# Minibinder variants against a Sphaerotilaceae substrate-binding protein

A valine, set among alanines on one face of a helix, marked the middle of the site, with arginines around the rim. The target was an ABC-type amino acid transport substrate-binding protein from Sphaerotilaceae, and the binder a 72-residue minibinder that met it with two helices. Every structure and binding effect described here was computed, not measured.

Target sequence: MQALPTESERDPRRRALVWLGLALSGALLPSRTAQGVAAPTQRRPAERLPALVSDDVLRDYRLFLGDRDALALDDFGGAHARRDVAEVLLLLKGLAQARFTQPVDMLPRPTDARLKADLRSGLGVCTATSYWRHDFEAEDRDLIFSQALVEDGEFEAGLYAMPNNHRALAARSLDDLRQLRLISNRDWRGDWETLTRLGLGERLEHVGNWSMMPRMLAAGRADLLLAPFQPSADMSLQVDGLTLLPVRGLKIAMPGTRHFVLSRRHPAGPALAVALNAGLQALRRNGVIRRAYTQSGFYHPEVRDWTRL

Starting binder, the first lead: SAEEEAEKRKRELRQMMKMMKAFFMPYLAGLKEEKAESGGAKAEELQELIETLEAFYQQWMDEFEQEIADLN

This is the structural model for those sequences.
């Protein structure tokens, strides 16, 4: 199931280099699928750009898109909607916004480690979804980071409990939360440091992997875990046959920025970064990025006025 | 050696700049031609895009040059 939060290799001591790409004006076949860039002018189609994406995101993107045209689509919600599916659309729309016509192939990878290795080597030109800047070295010579899609503090998470944990679900303040047992992973440094900074560290227990955390809650060995708000109306988190609910009225702003990542070693990488950043600037200015994150559930409308801890 | 690594890195940076310029100039020229054949709102949108691309391209090239300079 969806592994939340992000990759656990976060290190906040990073500098970001944000930059642009460029592409040869090229033309394509008339598109019947939503994966490619619309074909404004026919050119030689031999140089397809390999965008890397995790297997599960690509599957959900295809289910989300169906027969629709990705570039014409302006509603990011509905069946199979999720944040990273919306980001695949933002990549394609950003390139189209810059009139970048070279076709993009979505190439699946089974793990983030494989995806990042193929990006660094230049087998991929860019990612099709965003990544935390602090998951990468401050001076990574093989990579380029786009303009941020997610700014510091825009990613918000909730504290989740079993539905029958009425005491946990009744919490209304930090003082209430301090009386409860939290679980997280010490290697998820952004999460761990955030909970500790909020004064929740005294009863915070380390658990080494995500799959155990819901089971510990179900067994009554802990009360709360930190997870992103889910897009459903009740925001319920479904994992391994268990249902978790967020403590209502309370939210936590998470540190860090998220970016598309491009390869300095792929011949088109630097030029693609120029085109992508120009396109992203336009999508931000005309509200498309905000709409994508709101409609995909990343900016959950119900929690807008909740208390940020 | 440190000196050999620096020279290798400078060659890599210069090659990246060469590839960037080779991609950027035809792309930009195509947009400028399309703008010249357009009018009204379309020409204005293309001009805004061209200016954005030129600014980002120049910032990118300046950073490459600075990185090379830092290796000397």
């Amino acid at each position: 199931m969806q592994a939340l939060p992000t990759e656990s290799e976060r290190d906040p001591r990073r500098r970001a280099l944000v930059w642009l790409g460029l592409a040869l004006s090229g033309a394509l076949l008339p598109s019947r699928t939503a994966q490619g860039v619309a074909a404004p002018t026919q050119r030689r189609p031999a140089e397809r750009l390999p965008a890397l994406v995790s297997d599960d995101v690509l599957r959900d993107y295809r289910l989300f898109l169906g027969d629709r045209d990705a570039l014409a689509l302006d509603d990011f919600g509905g069946a199979h909607a999720r944040r990273d599916v919306a980001e695949v659309l933002l990549l394609l729309k950003g390139l189209a916004q810059a009139r970048f016509t070279q076709p993009v192939d979505m190439l699946p990878r089974p793990t983030d480690a494989r995806l990042k290795a193929d990006l660094r080597s230049g087998l991929g030109v860019c990612t099709a979804t965003s990544y935390w800047r602090h998951d990468f070295e401050a001076e990574d010579r093989d990579l380029i980071f786009s303009q941020a899609l997610v700014e510091d503090g825009e990613f918000e998470a909730g504290l989740y409990a079993m539905p029958n944990n009425h005491r946990a679900l009744a919490a209304r303040s930090l003082d209430d939360l301090r009386q409860l047992r939290l679980i997280s992973n010490r290697d998820w440094r952004g999460d761990w440091e955030t909970l500790t900074r909020l004064g929740l560290g005294e009863r915070l227990e380390h658990v080494g992997n995500w799959s155990m955390m819901p089971r510990m809650l179900a067994a009554g060995r802990a009360d709360l875990l930190l997870a992103p708000f889910q897009p459903s109306a009740d925001m319920s988190l479904q994992v391994d046959g268990l249902t978790l609910l967020p403590v209502r009225g309370l939210k936590i702003a998470m540190p860090g920025t998220r970016h598309f990542v491009l390869s300095r070693r792929h011949p088109a990488g630097p030029a693609l970064a120029v085109a992508l950043n120009a396109g992203l600037q336009a999508l931000r200015r005309n509200g498309v990025i905000r709409r994508a994150y709101t409609q995909s559930g990343f900016y959950h409308p119900e929690v807008r006025d909740w208390t940020r801890l | 050696s440190a000196e050999e690594e620096a020279e290798k890195r400078k060659r890599e940076l210069r090659q990246m700049m060469k590839m960037m310029k080779a991609f950027f100039m035809p792309y930009l020229a195509g947009l400028k031609e399309e703008k010249a054949e357009s009018g009204g709102a379309k020409a204005e949108e293309l001009q805004e895009l061209i200016e954005t691309l030129e600014a980002f391209y120049q910032q990118w090239m300046d950073e490459f040059e600075q990185e090379i300079a830092d290796l000397n």

## 1. Tyrosines in place of Gln59 and Glu63

On the binder's second helix, Gln59 had no lasting target contact and Glu63 only grazed target Leu17. The variant underperformed badly in silico and was dropped. It could not be placed reliably on the target, so contacts offered no explanation.

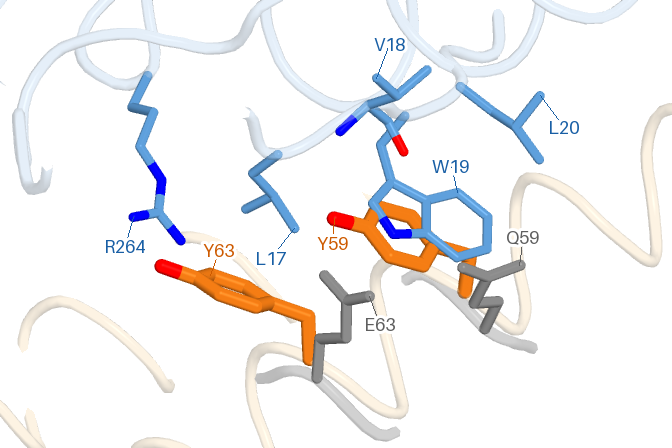
Tyrosines (orange) in place of Gln59 and Glu63 (gray), overlaid on the earlier pose near target Leu17, Trp19 and Arg264 (blue). The close-ups each come from a single predicted structure, whose polar contacts are dashed; the description keeps to bonds found in a majority of the models.

## 2. Leucine in place of Met20

Met20, on the binder's first helix, lay against target Pro270, Ala271 and Val274. Predicted affinity increased, making this the current lead. Leu20 kept Pro270 and Ala271, while the binder shifted and its Met19 reached target Pro267. The less flexible leucine may have fitted this nonpolar patch more neatly.

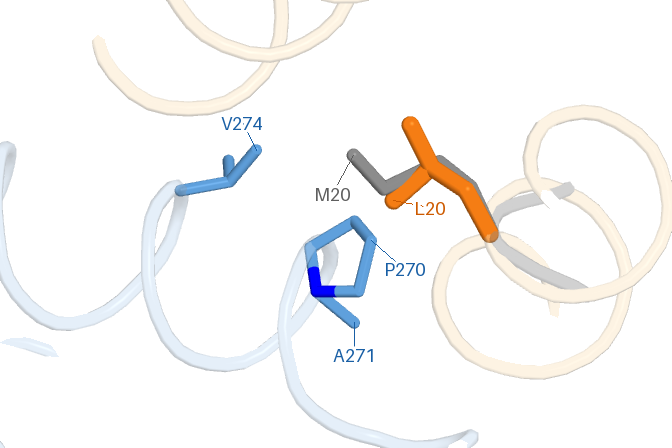
Leucine in place of Met20, overlaid in the new pose with target Pro270, Ala271 and Val274.

## 3. Aspartate in place of Glu33

Glu33 of the binder's first helix had no consistent partner on the target. The modelled interaction was essentially unchanged, and glutamate stayed. Aspartate kept the charge and likewise found no partner, which probably explained the indifference.

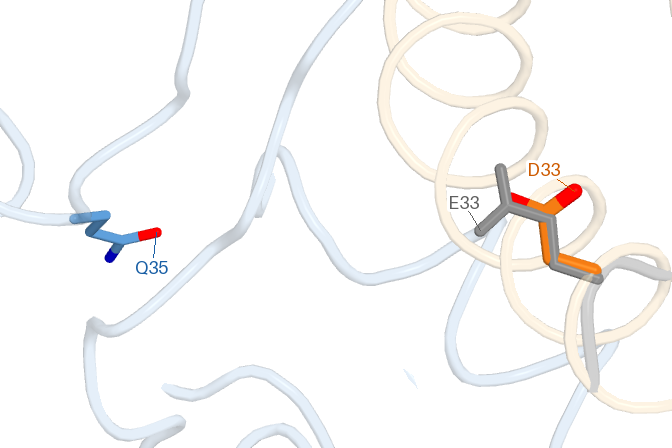
Aspartate in place of Glu33, with target Gln35.

## 4. Phenylalanine in place of Leu13, isoleucine in place of Leu53

Binder Leu13, on the first helix, brushed target Arg264; Leu53, on the second, rested on target Val274 and Ala278. By the model, this variant was less likely to bind than the current lead.

Phe13 made no stable contact, and Ile53 kept only Ala278. The binder moved, losing the packing of its Arg9 on target Arg141 and its Tyr27 on target Phe100. Isoleucine's branch near the backbone may have fitted poorly, though neither change was tested alone.

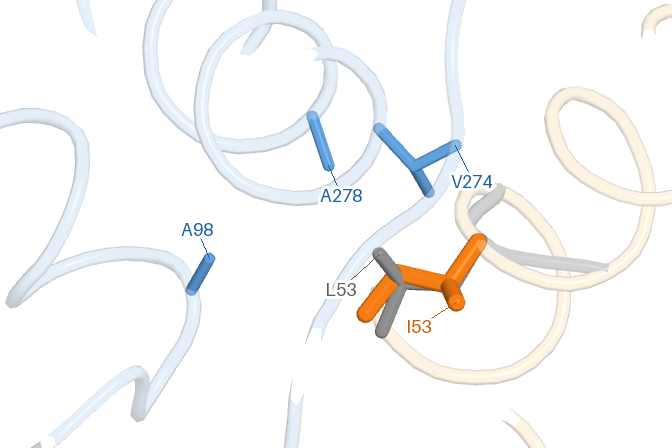
Isoleucine in place of Leu53, overlaid in the new pose with target Ala98, Val274 and Ala278.

## 5. Histidine in place of Leu13, glycine in place of Leu49

Binder Leu13 skimmed target Arg264, while Leu49, on the second helix, sat against target Ala98 and Arg99. The modelled interaction became much weaker, and both changes were discarded. Neither new residue held a contact, and the binder adopted a different pose. Glycine removes the side chain and tends to destabilize helices, a plausible cause, although histidine may have contributed.

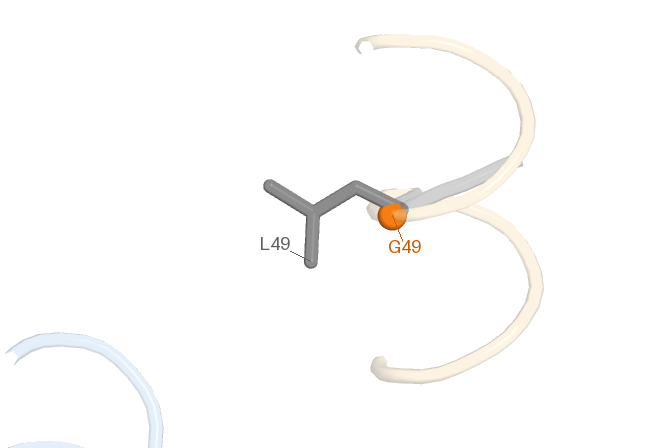
Glycine in place of Leu49, overlaid in the new pose with no target residue near enough to draw.

## 6. Tyrosine in place of Leu53

In the current lead, Leu53 bridged target Val274 and Ala278. Predicted affinity decreased sharply, so leucine stayed. Tyr53 hydrogen-bonded to the backbone of target Ala98 and touched Val274 and Ala275. However, the binder shifted, and its Phe24, Tyr27 and Phe56 lost target Val274, Ala275 and Gln147, respectively. The ring seemed too large here, costing more in surrounding packing than its hydrogen bond returned.

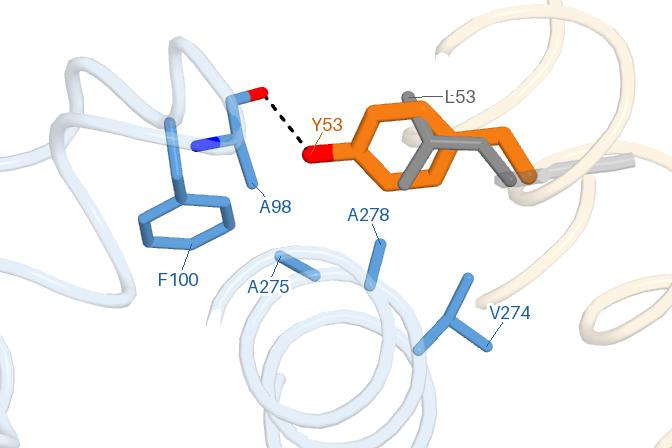
Tyrosine in place of Leu53, among target Ala98, Phe100, Val274, Ala275 and Ala278.

## 7. Tryptophan in place of Arg9, serine in place of Leu31

On the binder's first helix, Arg9 leaned on target Arg141 despite the like charges of Arg141, Arg264 and Arg265, and Leu31 touched target Arg99. The model rated this variant far less likely to bind than the current lead. No dependable pose emerged. Removing a possible repulsion apparently did not offset the cost of a bulky ring, lost leucine packing, or both.

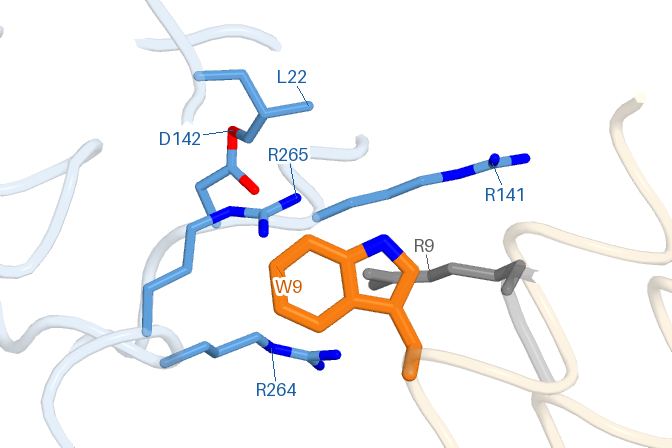
Tryptophan in place of Arg9, overlaid on the earlier pose near target Arg141, Asp142, Arg264 and Arg265.

## 8. Isoleucine in place of Leu20, histidine in place of Leu49

Binder Leu20 covered target Pro270 and Ala271, and binder Leu49 met target Ala98 and Arg99. In silico, the pair underperformed the current lead by a wide margin. The pose was too uncertain to read. Polar histidine may have been a poor substitute at a nonpolar contact, but the isoleucine could equally have been responsible.

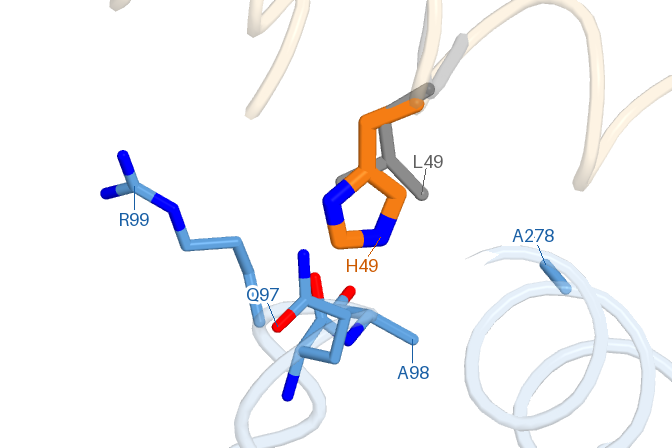
Histidine in place of Leu49, overlaid on the earlier pose near target Gln97, Ala98, Arg99 and Ala278.

## 9. Asparagine in place of Met19

Met19, on the binder's first helix, touched Pro267 in a target loop. The modelled interaction grew much stronger, and this variant became the current lead. Asn19 touched the same proline, so the contacts did not explain the gain. A shorter, polar side chain may have suited this edge of the site.

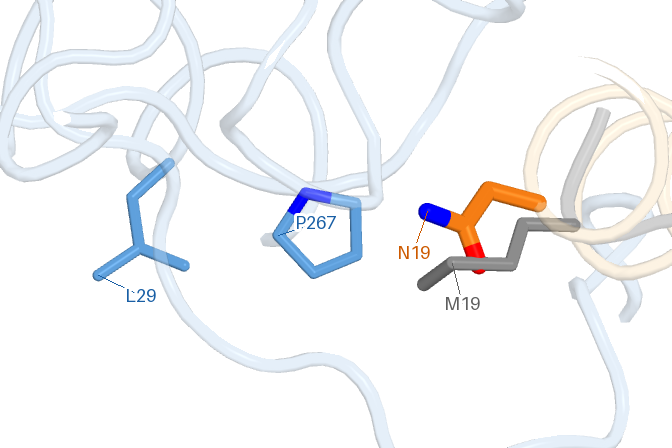
Asparagine in place of Met19, with target Leu29 and Pro267.

## 10. Valine in place of Leu31, alanine in place of Trp60

Binder Leu31 lay along target Arg99, and Trp60, on the second helix, contacted target Ile144. This variant outperformed the current lead in silico and replaced it.

Val31 only grazed target Ala98 and Arg99, as Ala60 did target Val274. The binder resettled: its Tyr27 gained target Arg99 and its Phe64 gained target Arg264, while its Tyr57 left target Val274. Smaller side chains perhaps allowed better seating, but neither change could be credited alone.

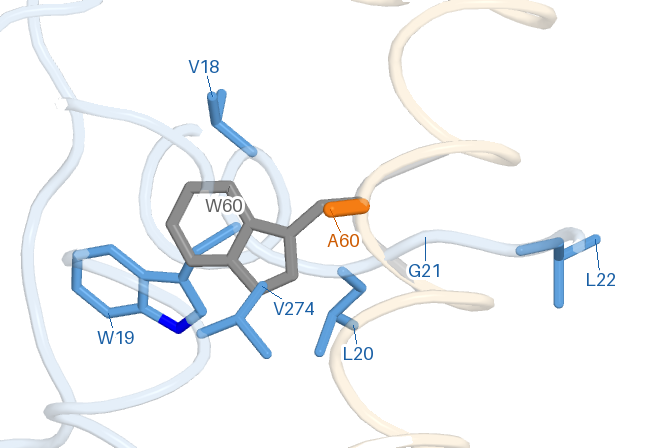
Alanine in place of Trp60, overlaid in the new pose with target Trp19, Leu20, Leu22 and Val274.

## 11. Leucine in place of Phe23

Phe23, on the binder's first helix, spanned the target loop from Val37 to Pro40, plus Pro267 and Ala268. Predicted affinity held about level, and phenylalanine was retained. In a shifted pose, Leu23 met target Ala268 and Ala271, suggesting that nonpolar contact with the helix could stand in for the loop contacts.

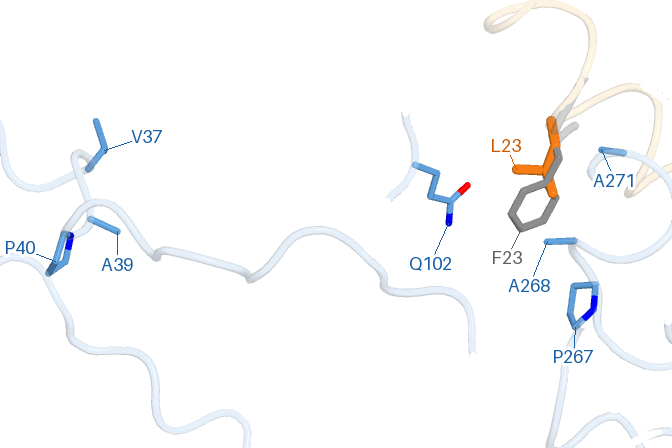
Leucine in place of Phe23, with target Val37, Pro40, Pro267, Ala268 and Ala271.

## 12. Methionine in place of Ala60

Binder Ala60 scarcely reached target Val274. By the model, the variant was about as likely to bind, so the current lead stood. Met60 contacted target Ile144, Pro270 and Val274, but binder Tyr27 lost target Arg99 and binder Phe56 lost target Val274. Gains and losses may have cancelled.

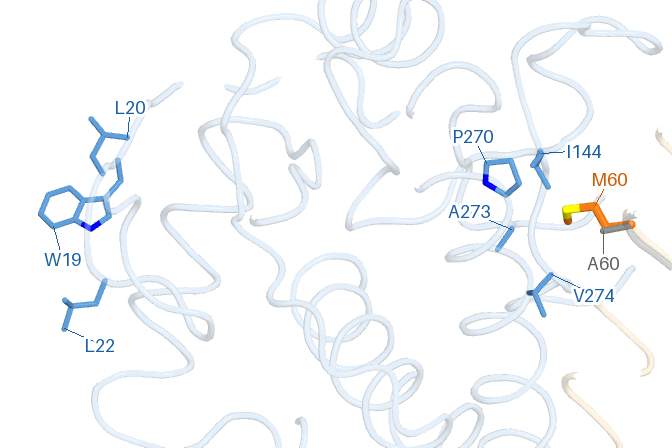
Methionine in place of Ala60, with target Ile144, Pro270 and Val274.

## 13. Methionine in place of Phe24

Phe24, on the binder's first helix, pressed against target Val274. Performance in silico was similar, and the change was not kept. Met24 reached target Ala271 and Val274; as the pose adjusted, binder Phe23 gained target Ala271 and binder Asn19 lost target Pro267. A nonpolar side chain seemed sufficient, with or without a ring.

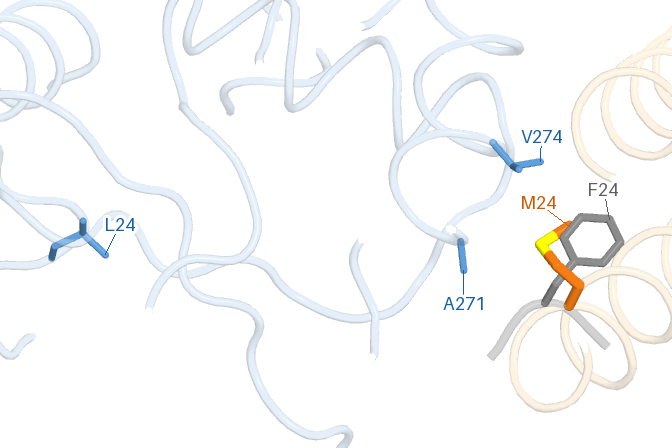
Methionine in place of Phe24, with target Leu24, Ala271 and Val274.

## 14. Serine in place of Asp62

Asp62, on the binder's second helix, made no persistent target contact. Predicted affinity hardly moved, leaving the current lead in place. Ser62 was also unengaged, although the binder shifted and its Tyr27 left target Arg99. Charge here appeared unimportant.

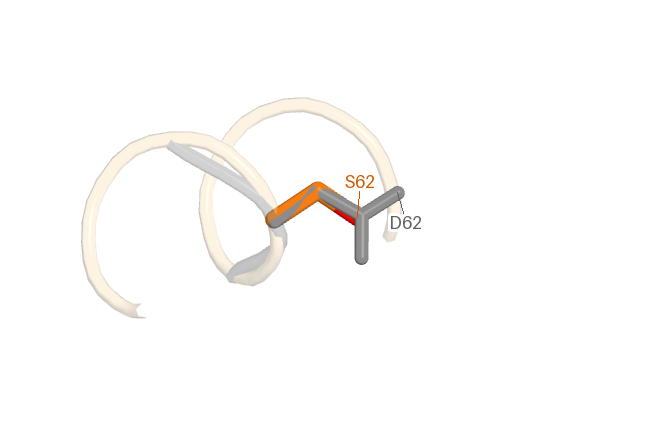
Serine in place of Asp62, overlaid in the new pose with no target residue within drawing range.

## 15. Glutamate in place of Lys32, leucine in place of Phe56

Binder Lys32, on the first helix, had no regular partner, whereas Phe56, on the second, covered target Gln147, Val274, Asn277 and Ala278. The modelled interaction stayed about as strong, and neither change was adopted. Glu32 remained free, Leu56 kept Asn277 and Ala278, and a shift took binder Tyr27 off target Arg99. The retained packing may have been enough.

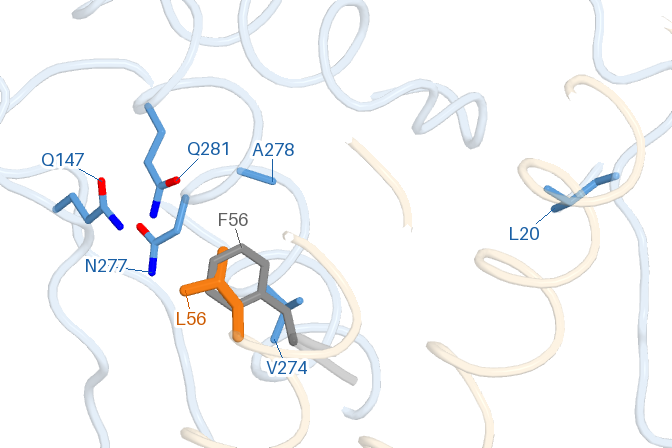
Leucine in place of Phe56, with target Gln147, Val274, Asn277 and Ala278.

## The overall lead and what the predictions favored

Variant 10 was the best design, far outperforming the start in silico. It carried asparagine in place of Met19, leucine in place of Met20, valine in place of Leu31 and alanine in place of Trp60.

Final binder: SAEEEAEKRKRELRQMMKNLKAFFMPYLAGVKEEKAESGGAKAEELQELIETLEAFYQQAMDEFEQEIADLN

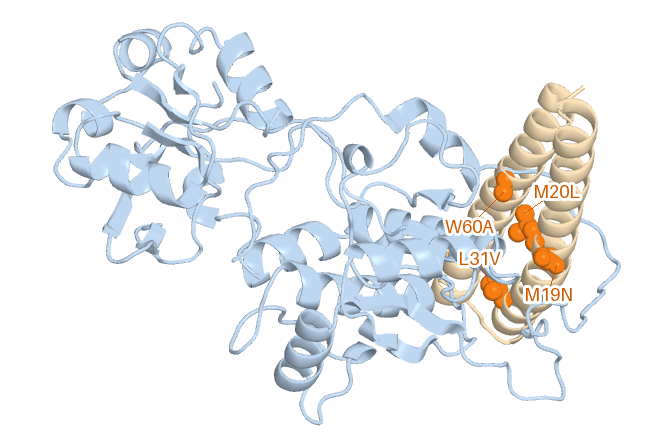
The final complex, with the target pale blue, the binder pale orange and side chains differing from the start as orange spheres.

The predictions favored a nonpolar binder face over the target helix from Pro270 to Ala278 and the neighboring Ala98 and Arg99. Leucine was preferred at binder positions 20 and 53, and probably 49, with asparagine at 19. Positions 23, 24 and 56 tolerated nonaromatic hydrophobic residues, and 60 took alanine or methionine.

Binder Tyr27 hydrogen-bonded to the backbone of target Ala98. At the rim, binder Glu12, Glu34, Glu48 and Glu67 formed salt bridges with target Arg265, Arg99, Arg285 and Arg264, respectively. These binder residues were never varied, so their value was inferred from structure alone.

The model disfavored tyrosine at binder position 53. Less certainly, because each came paired with another change, it argued against isoleucine at 20 or 53, glycine or histidine at 49, and new aromatic bulk at 9, 13, 59 or 63.